Biochemist: The surface this nanobody covers on peptide deformylase from Planctomycetota takes in an acidic loop, nearby strands and parts of helices.

The target sequence is MDVVLYPDPILKKRTEPINEVTEDIVELSQEMIKTMHRANGVGLAGPQVGISKQIIIVNPTAEEGNETIYLNPKILKRKGKEIGEEGCLSFPGVYGNVQRSTWIQVKATLISGEEVTFEAEDFEARVLQHEIDHLLGVLFINKIQPVEQIAIKTQLKELEQKYESKNENA

The starting nanobody is QVQLQESGGGLVQAGGSLRLSCKASGILVNRYTMTWYRQAPGKERELVALIKIDGRTITVDSVKGRFTISRDNVQNTVYLEMNNLKPEDTAVYYCNADNLAKEIEYWGQGTQVTVSS

Predicted structure:
């Protein structure tokens, strides 16, 4: 699948929950895993592949086989805070410092259909918060420190111009 | 040939403990997500606990705090430590190895756990 790029409107849309793990959802998850690896990502959300559903993939080590698929993920508890650099596959070349919780508790459904409640910390927690934000239509650029906003504005305009050029040629 | 061999099942009284083992051959347990599933009579197979390649574990809420999954890379074996067993834990327990990126999956034959009241 192709990665959806900013400013495509789907990236700002709230997603629909997945109420049943169907064969189509399992197939989607496999295609998302392949897409994430081709793009050298450590996380991917449904909207980033044009699917407005509550599905994310997380792989903090980038190692094949370490991926976990989460459906309908929801953060129940948060502790701590740390500012760290983030990028996003939907924003090529754009990076910025974002404050995240260093520990979170998450409720989600696994691809096997079971509900789980688990804890994550540090980089895994950062990736999870980033991907869960995608499901709410919240983008990491909305959370970049104010002093960095001017710097990324030029880069965002470049992405917007590329998007308009593709749509004019379609 | 890839084989996953479960052992350690049996009959135990409610409140008791068991330790299941899944010995692997033909694969390394630290190269796959290793998962314990169970299937009670008349029910669908359900996930119990898993351990990822990087050692992270996830345990389903119904057994969280009672069951612990672990891995011994030297013995090439995955364990399920089951404490405070209840009659509703009665099932055949299966070991599973998977790598989602490569679409590879292996299953063991299962081991029976029976918890008497």
């Amino acid at each position: 699948m192709d990665v959806v790029l900013y400013p495509d409107p789907i990236l700002k849309k709230r997603t629909e929950p997945i109420n049943e793990v169907t064969e189509d959802i399992v197939e989607l998850s496999q295609e998302m895993i392949k897409t994430m690896h081709r793009a050298n990502g450590v996380g991917l959300a449904g909207p980033q592949v044009g699917i407005s559903k509550q599905i994310i993939i997380v792989n903090p080590t980038a190692e094949e086989g370490n991926e976990t698929i989460y459906l309908n993920p929801k953060i129940l508890k948060r502790k701590g805070k740390e500012i760290g650099e983030e990028g996003c596959l939907s924003f090529p070349g754009v990076y910025g410092n974002v404050q995240r919780s260093t520990w979170i508790q998450v409720k989600a459904t696994l691809i096997s259909g079971e509900e789980v409640t688990f804890e994550a910390e540090d980089f895994e927690a950062r990736v999870l918060q980033h991907e869960i934000d995608h499901l709410l239509g919240v983008l990491f650029i909305n959370k970049i420190q104010p002093v960095e906003q001017i710097a990324i504005k030029t880069q965002l305009k470049e992405l917007e111009q590329k998007y308009e050029s593709k749509n004019e040629n379609a | 040939q890839v084989q996953l061999q479960e052992s350690g099942g049996g009959l135990v009284q409610a409140g008791g403990s068991l330790r299941l083992s899944c010995k692997a051959s033909g694969i390394l347990v630290n190269r796959y997500t290793m998962t314990w599933y169970r299937q009670a009579p008349g029910k669908e197979r359900e996930l119990v606990a898993l351990i990822k390649i990087d050692g992270r574990t996830i345990t389903v809420d119904s057994v969280k705090g009672r069951f612990t999954i672990s891995r011994d890379n030297v013995q090439n074996t995955v364990y399920l430590e089951m404490n405070n067993l209840k009659p509703e834990d009665t099932a055949v327990y299966y070991c599973n190895a998977d790598n989602l990126a490569k679409e590879i999956e292996y299953w063991g034959q299962g081991t029976q756990v029976t918890v008497s009241s």

Structural biologist: Numbering runs sequentially along each chain, without an antibody scheme. All structures and binding outcomes here are computer predictions, not laboratory measurements. Each variant is compared with the parent, the best design so far.

Biochemist: Take D54N+L100I. Asp54 in CDR2 hydrogen-bonds to the target's Asn66, and Leu100 in CDR3 rests on the target's Ile33.

Structural biologist: Predicted affinity is lower, and the binder's placement is uncertain. Either the missing charge or the altered branching could be responsible.

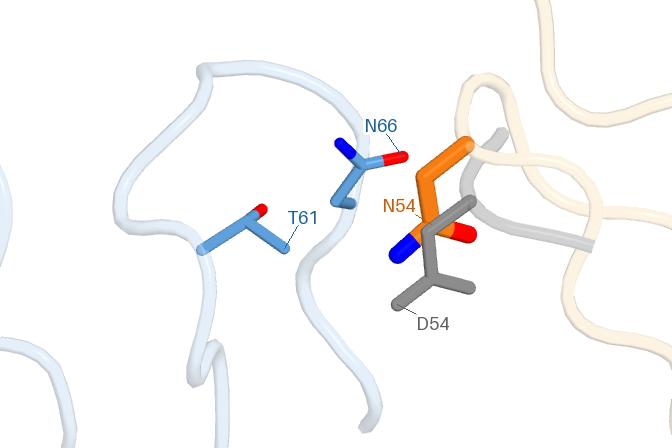
D54N beside the target's Thr61 and Asn66, with the old side chain gray, the new one orange and target residues blue. Only one of the repeated predictions is pictured each time, with dashes for its possible hydrogen bonds; only those that persist from model to model count as bonds in the text.

Biochemist: What about I53V? This CDR2 isoleucine lies against the target's Gly65.

Structural biologist: That is a predicted loss, with no reliable binding geometry. Valine is one carbon shorter and may fit the loop less closely.

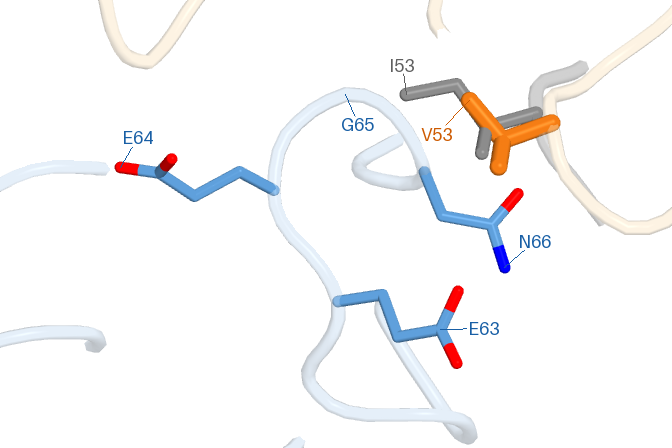
I53V with target residues Glu63, Glu64, Gly65 and Asn66.

Biochemist: And D98Q? Asp98, in CDR3, has no consistent contact with the target.

Structural biologist: It gives a large predicted gain and becomes the parent. Gln98 makes no stable contact either, and the binder's Lys52 loses a hydrogen bond to the backbone of the target's Glu67, so the contacts don't explain the result.

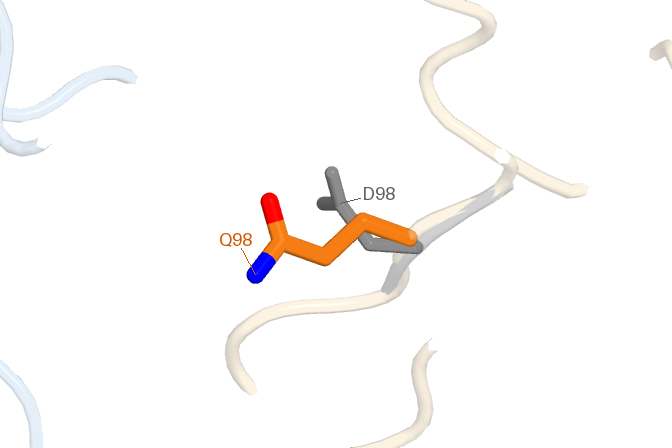
D98Q, with no target residue near enough to draw.

Biochemist: In L100A+E103Y, both changes are in CDR3. Leu100 now touches the target's Ile33 and Ile69, while Glu103 meets its Gln30 and forms a salt bridge with its Lys34.

Structural biologist: Predicted affinity is far lower, and no dependable pose emerges. Shrinking a hydrophobic contact and removing a charge pair could each contribute.

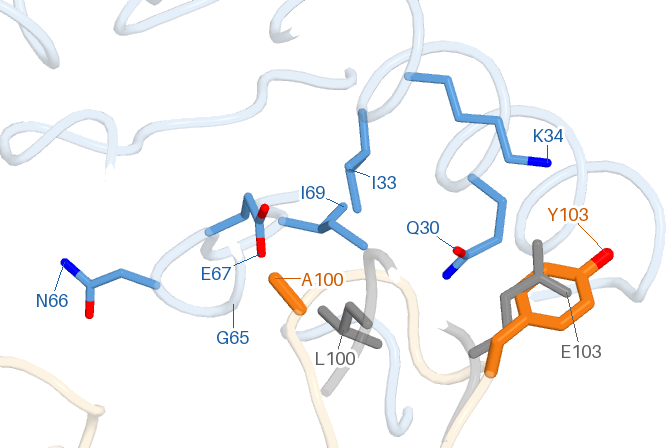
L100A+E103Y overlaid on the parent's pose, near target residues including Gln30, Ile33, Lys34 and Ile69.

Biochemist: R56S+E103G changes that glutamate along with CDR2's Arg56, which forms a salt bridge with the target's Glu124.

Structural biologist: The pair is expected to reduce affinity sharply. Neither Ser56 nor Gly103 keeps a lasting contact. Losing two salt bridges probably explains it, though their shares can't be separated.

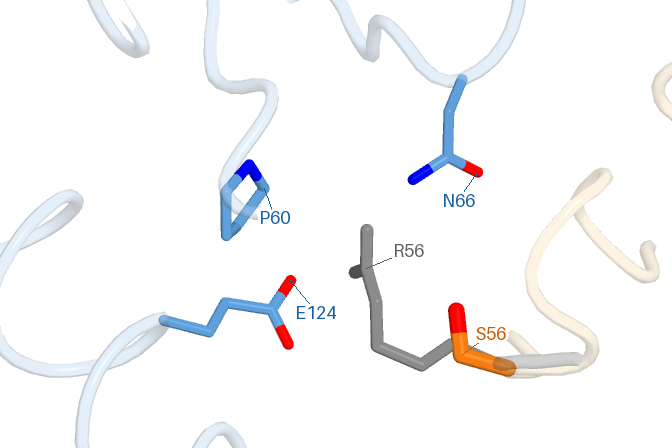
R56S with the target's Pro60, Asn66 and Glu124.

Biochemist: How does R56I+N99L fare? Besides that arginine, it replaces CDR3's Asn99, which only grazes the target's Glu64 and Gly65.

Structural biologist: The predicted loss is large, and the pose is unresolved. Isoleucine can't pair with the target's Glu124, and leucine may be a poor neighbour for an acidic loop.

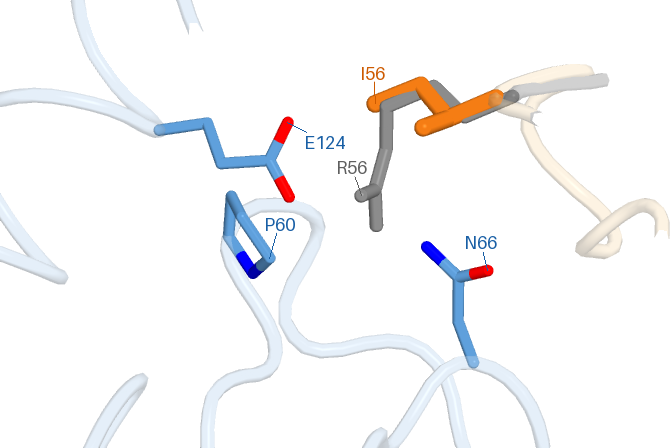
R56I near the target's Pro60, Asn66 and Glu124.

Biochemist: D54E keeps the charge on the residue that hydrogen-bonds to the target's Asn66. What happens?

Structural biologist: Predicted affinity falls steeply, with no trustworthy placement. Charge alone seems insufficient here: the extra methylene may push the carboxylate out of hydrogen-bonding position.

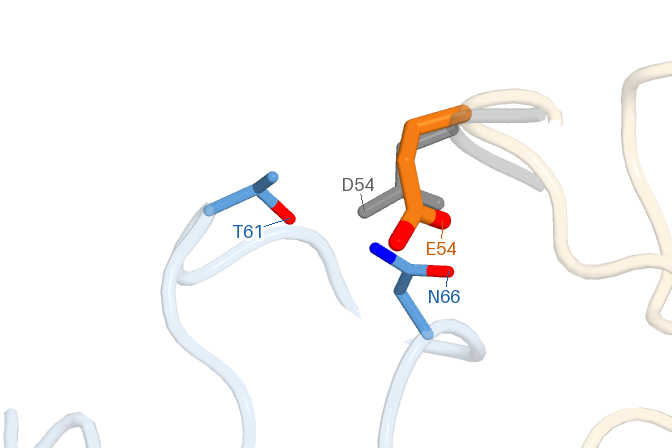
D54E next to the target's Thr61 and Asn66.

Biochemist: Consider I58Q. Ile58, in CDR2, sits on the target's Leu110 and Val116.

Structural biologist: This is expected to reduce affinity greatly, and the binder has no well-defined position. A polar amide is probably a poor substitute for isoleucine on that hydrophobic patch.

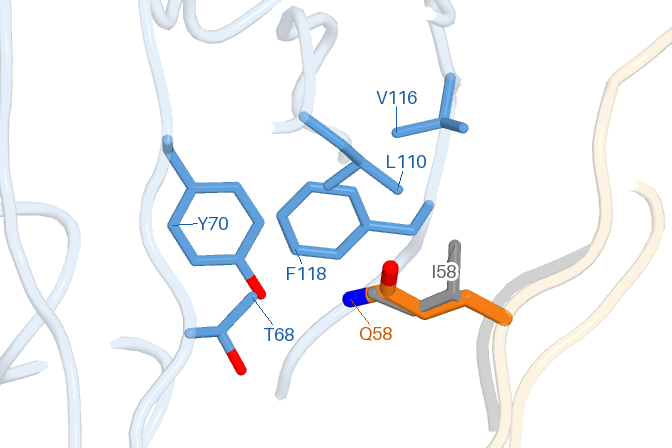
I58Q superimposed on the parent's pose, with the target's Thr68, Tyr70, Leu110, Val116 and Phe118.

Biochemist: R31A+N99D alters CDR1's Arg31, salt-bridged to the target's Glu63, and the lightly engaged Asn99.

Structural biologist: Predicted affinity is essentially unchanged, so the parent stays. Ala31 loses contact and Asp99 just brushes the target's Gly65. Elsewhere, the binder's Leu47, Lys52 and Ile58 pick up the target's Ser112, Glu67 and Tyr70, respectively. The salt bridge may be dispensable, or those contacts may offset it.

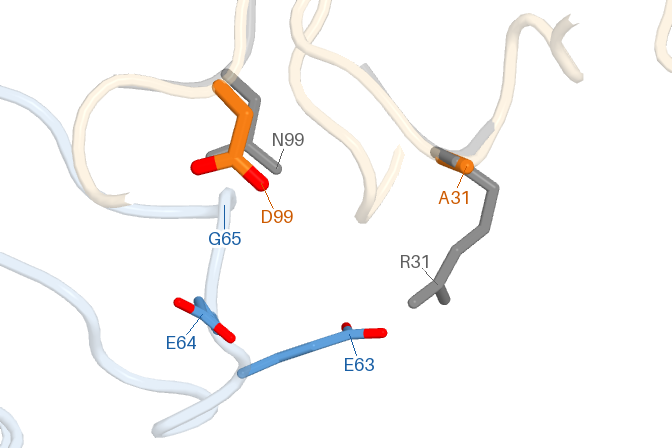
R31A+N99D by the target's Glu63, Glu64 and Gly65.

Biochemist: And D54V+L100Y? Asp54 bonds to the target's Asn66, and Leu100 contacts its Ile33 and Ile69.

Structural biologist: There is a heavy predicted loss, without a credible pose. Valine's side chain can't hydrogen-bond, and tyrosine may be too bulky for leucine's place.

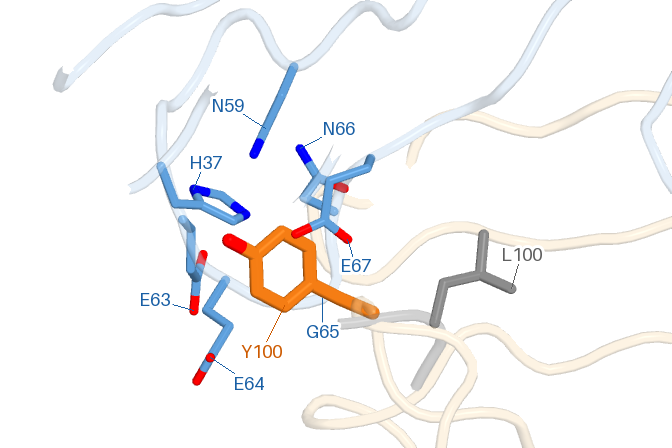
L100Y laid onto the parent's pose, near target residues including His37, Asn59 and Glu63 through Glu67.

Biochemist: D54N+K102Y changes the same aspartate together with CDR3's Lys102, which leans on the target's Glu64.

Structural biologist: Predicted affinity is much lower, and placement is uncertain. Tyrosine removes a positive charge beside a glutamate, which may matter. Every variant that replaces Asp54 also shows a predicted loss, although only D54E isolates the position.

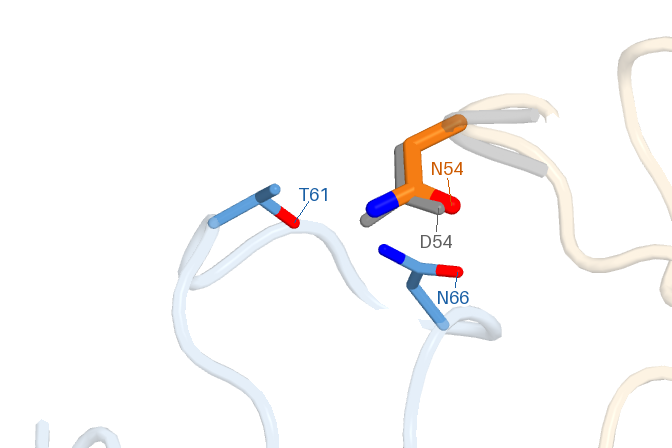
D54N alongside the target's Thr61 and Asn66.

Biochemist: What of K52R? In the parent, this CDR2 lysine hydrogen-bonds to the target's Thr68.

Structural biologist: It is expected to enhance affinity substantially and becomes the parent. Arg52 forms a salt bridge with the target's Glu124, presumably helped by its longer reach and broad guanidinium group. The binder's Arg56 stops packing against that glutamate, while its Leu47 and Ile58 add contacts with the target's Ser112 and Tyr70.

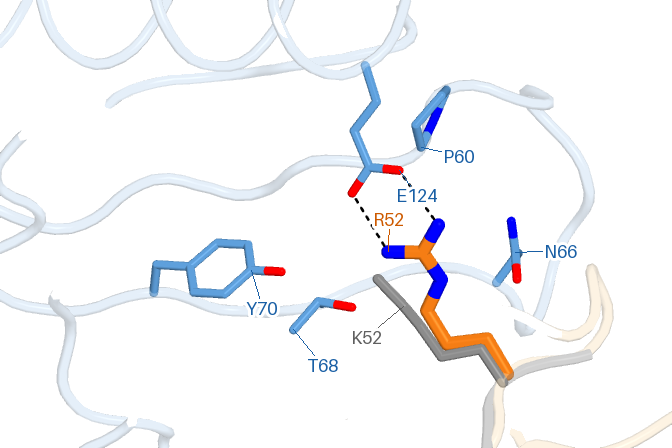
K52R among the target's Pro60, Asn66, Thr68, Tyr70 and Glu124.

Biochemist: Now T33R+K102R. CDR1's Thr33 hydrogen-bonds to the backbone of the target's Gly65, and Lys102 by now hardly reaches the target's Glu64.

Structural biologist: Predicted affinity is higher, and both changes carry forward. Arg102 lies against Glu64 and forms a salt bridge with it, whereas Arg33 only skims the target's Gly65, Glu67 and Thr68. Framework residues Glu46, Val60 and Asp61 gain contacts along the target's Glu114 to Val116, while the binder's Ile53 and Ile58 lose some packing. Added charge pairing is a plausible cause, but neither change is tested alone.

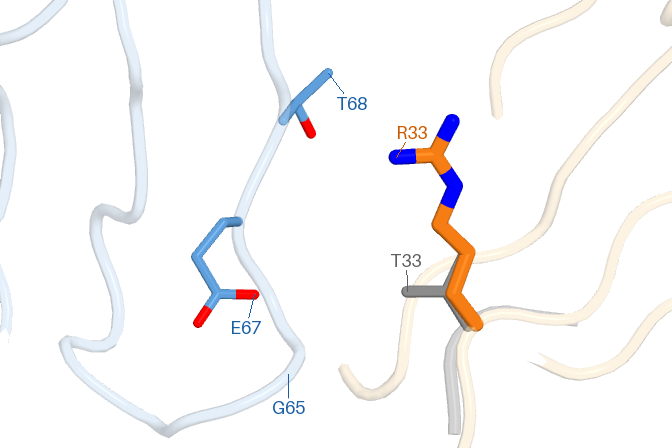
T33R near the target's Gly65, Glu67 and Thr68.

Biochemist: L28S+Q98D replaces CDR1's Leu28 and returns position 98 to aspartate. Neither old residue has a persistent target contact.

Structural biologist: The result is a predicted gain, making this the parent. Neither new residue engages the target, and Arg102 loses its packing on the target's Glu64, so the contacts offer no explanation. Given the earlier D98Q result, either position 98 depends on its context or L28S outweighs the reversal.

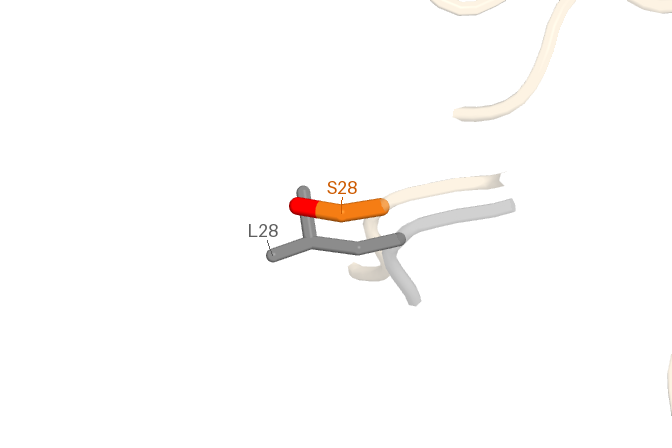
L28S, with no target residue within drawing range.

Biochemist: What does R52N do? Arg52 holds the salt bridge to the target's Glu124.

Structural biologist: It is expected to reduce affinity, so Arg52 stays. Asn52 merely grazes the target's Asn66, Glu67 and Thr68. The binder's Arg33 and Arg56 gain backbone hydrogen bonds to that loop, and Arg56 meets the target's Pro60, but these apparently don't replace the charge pair. That fits arginine outperforming lysine, which also lacks the bridge.

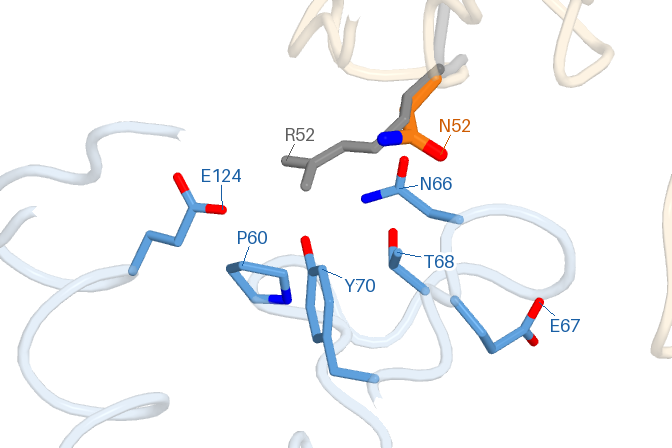
R52N with the target's Pro60, Asn66, Glu67, Thr68, Tyr70 and Glu124.

Biochemist: Which design comes out best overall?

Structural biologist: The one carrying L28S+T33R+K52R+K102R, with position 98 back at aspartate. Its predicted affinity is far higher than the starting nanobody's, and its interface is modelled with confidence.

Its sequence is QVQLQESGGGLVQAGGSLRLSCKASGISVNRYRMTWYRQAPGKERELVALIRIDGRTITVDSVKGRFTISRDNVQNTVYLEMNNLKPEDTAVYYCNADNLAREIEYWGQGTQVTVSS

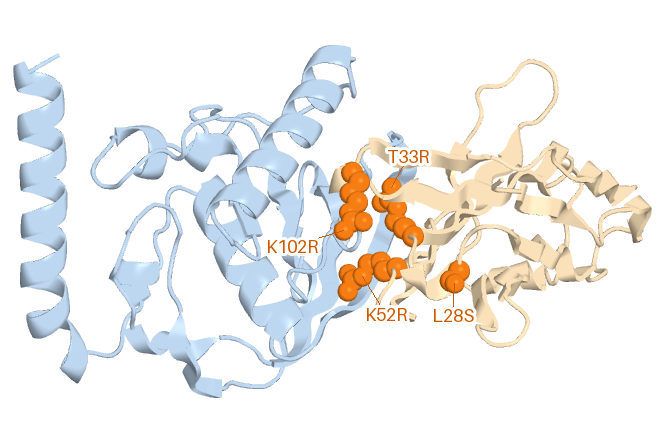
The whole final complex, with the target pale blue, the binder pale orange and side chains that differ from the start as orange spheres.

Biochemist: So what does this target want from a binder?

Structural biologist: The predictions favor a closely fitted CDR2: arginine at 52 to reach the target's Glu124, isoleucine at 53 against its Gly65, aspartate at 54 bonding to its Asn66, and hydrophobic isoleucine at 58 on its Val116. Single changes support each of these.

In CDR3 they favor Leu100 on the target's Ile33, Arg102 paired with its Glu64, and Glu103 paired with its Lys34, though that evidence comes only from combined changes. The framework also carries contacts whose importance is untested: Leu47, Val60, Asp61 and Lys64 line the target's strand from Glu114 to Glu119.

The predictions argue against shortening the side chain at 52 or 53, replacing Asp54 even with glutamate, and making 58 polar. Replacing Arg56 also looks risky, at least while 52 is lysine, although it makes no steady contact in the final design. Above all, they favor charges placed to meet a specific partner, and side chains sized to fit the target's loop and hydrophobic patches.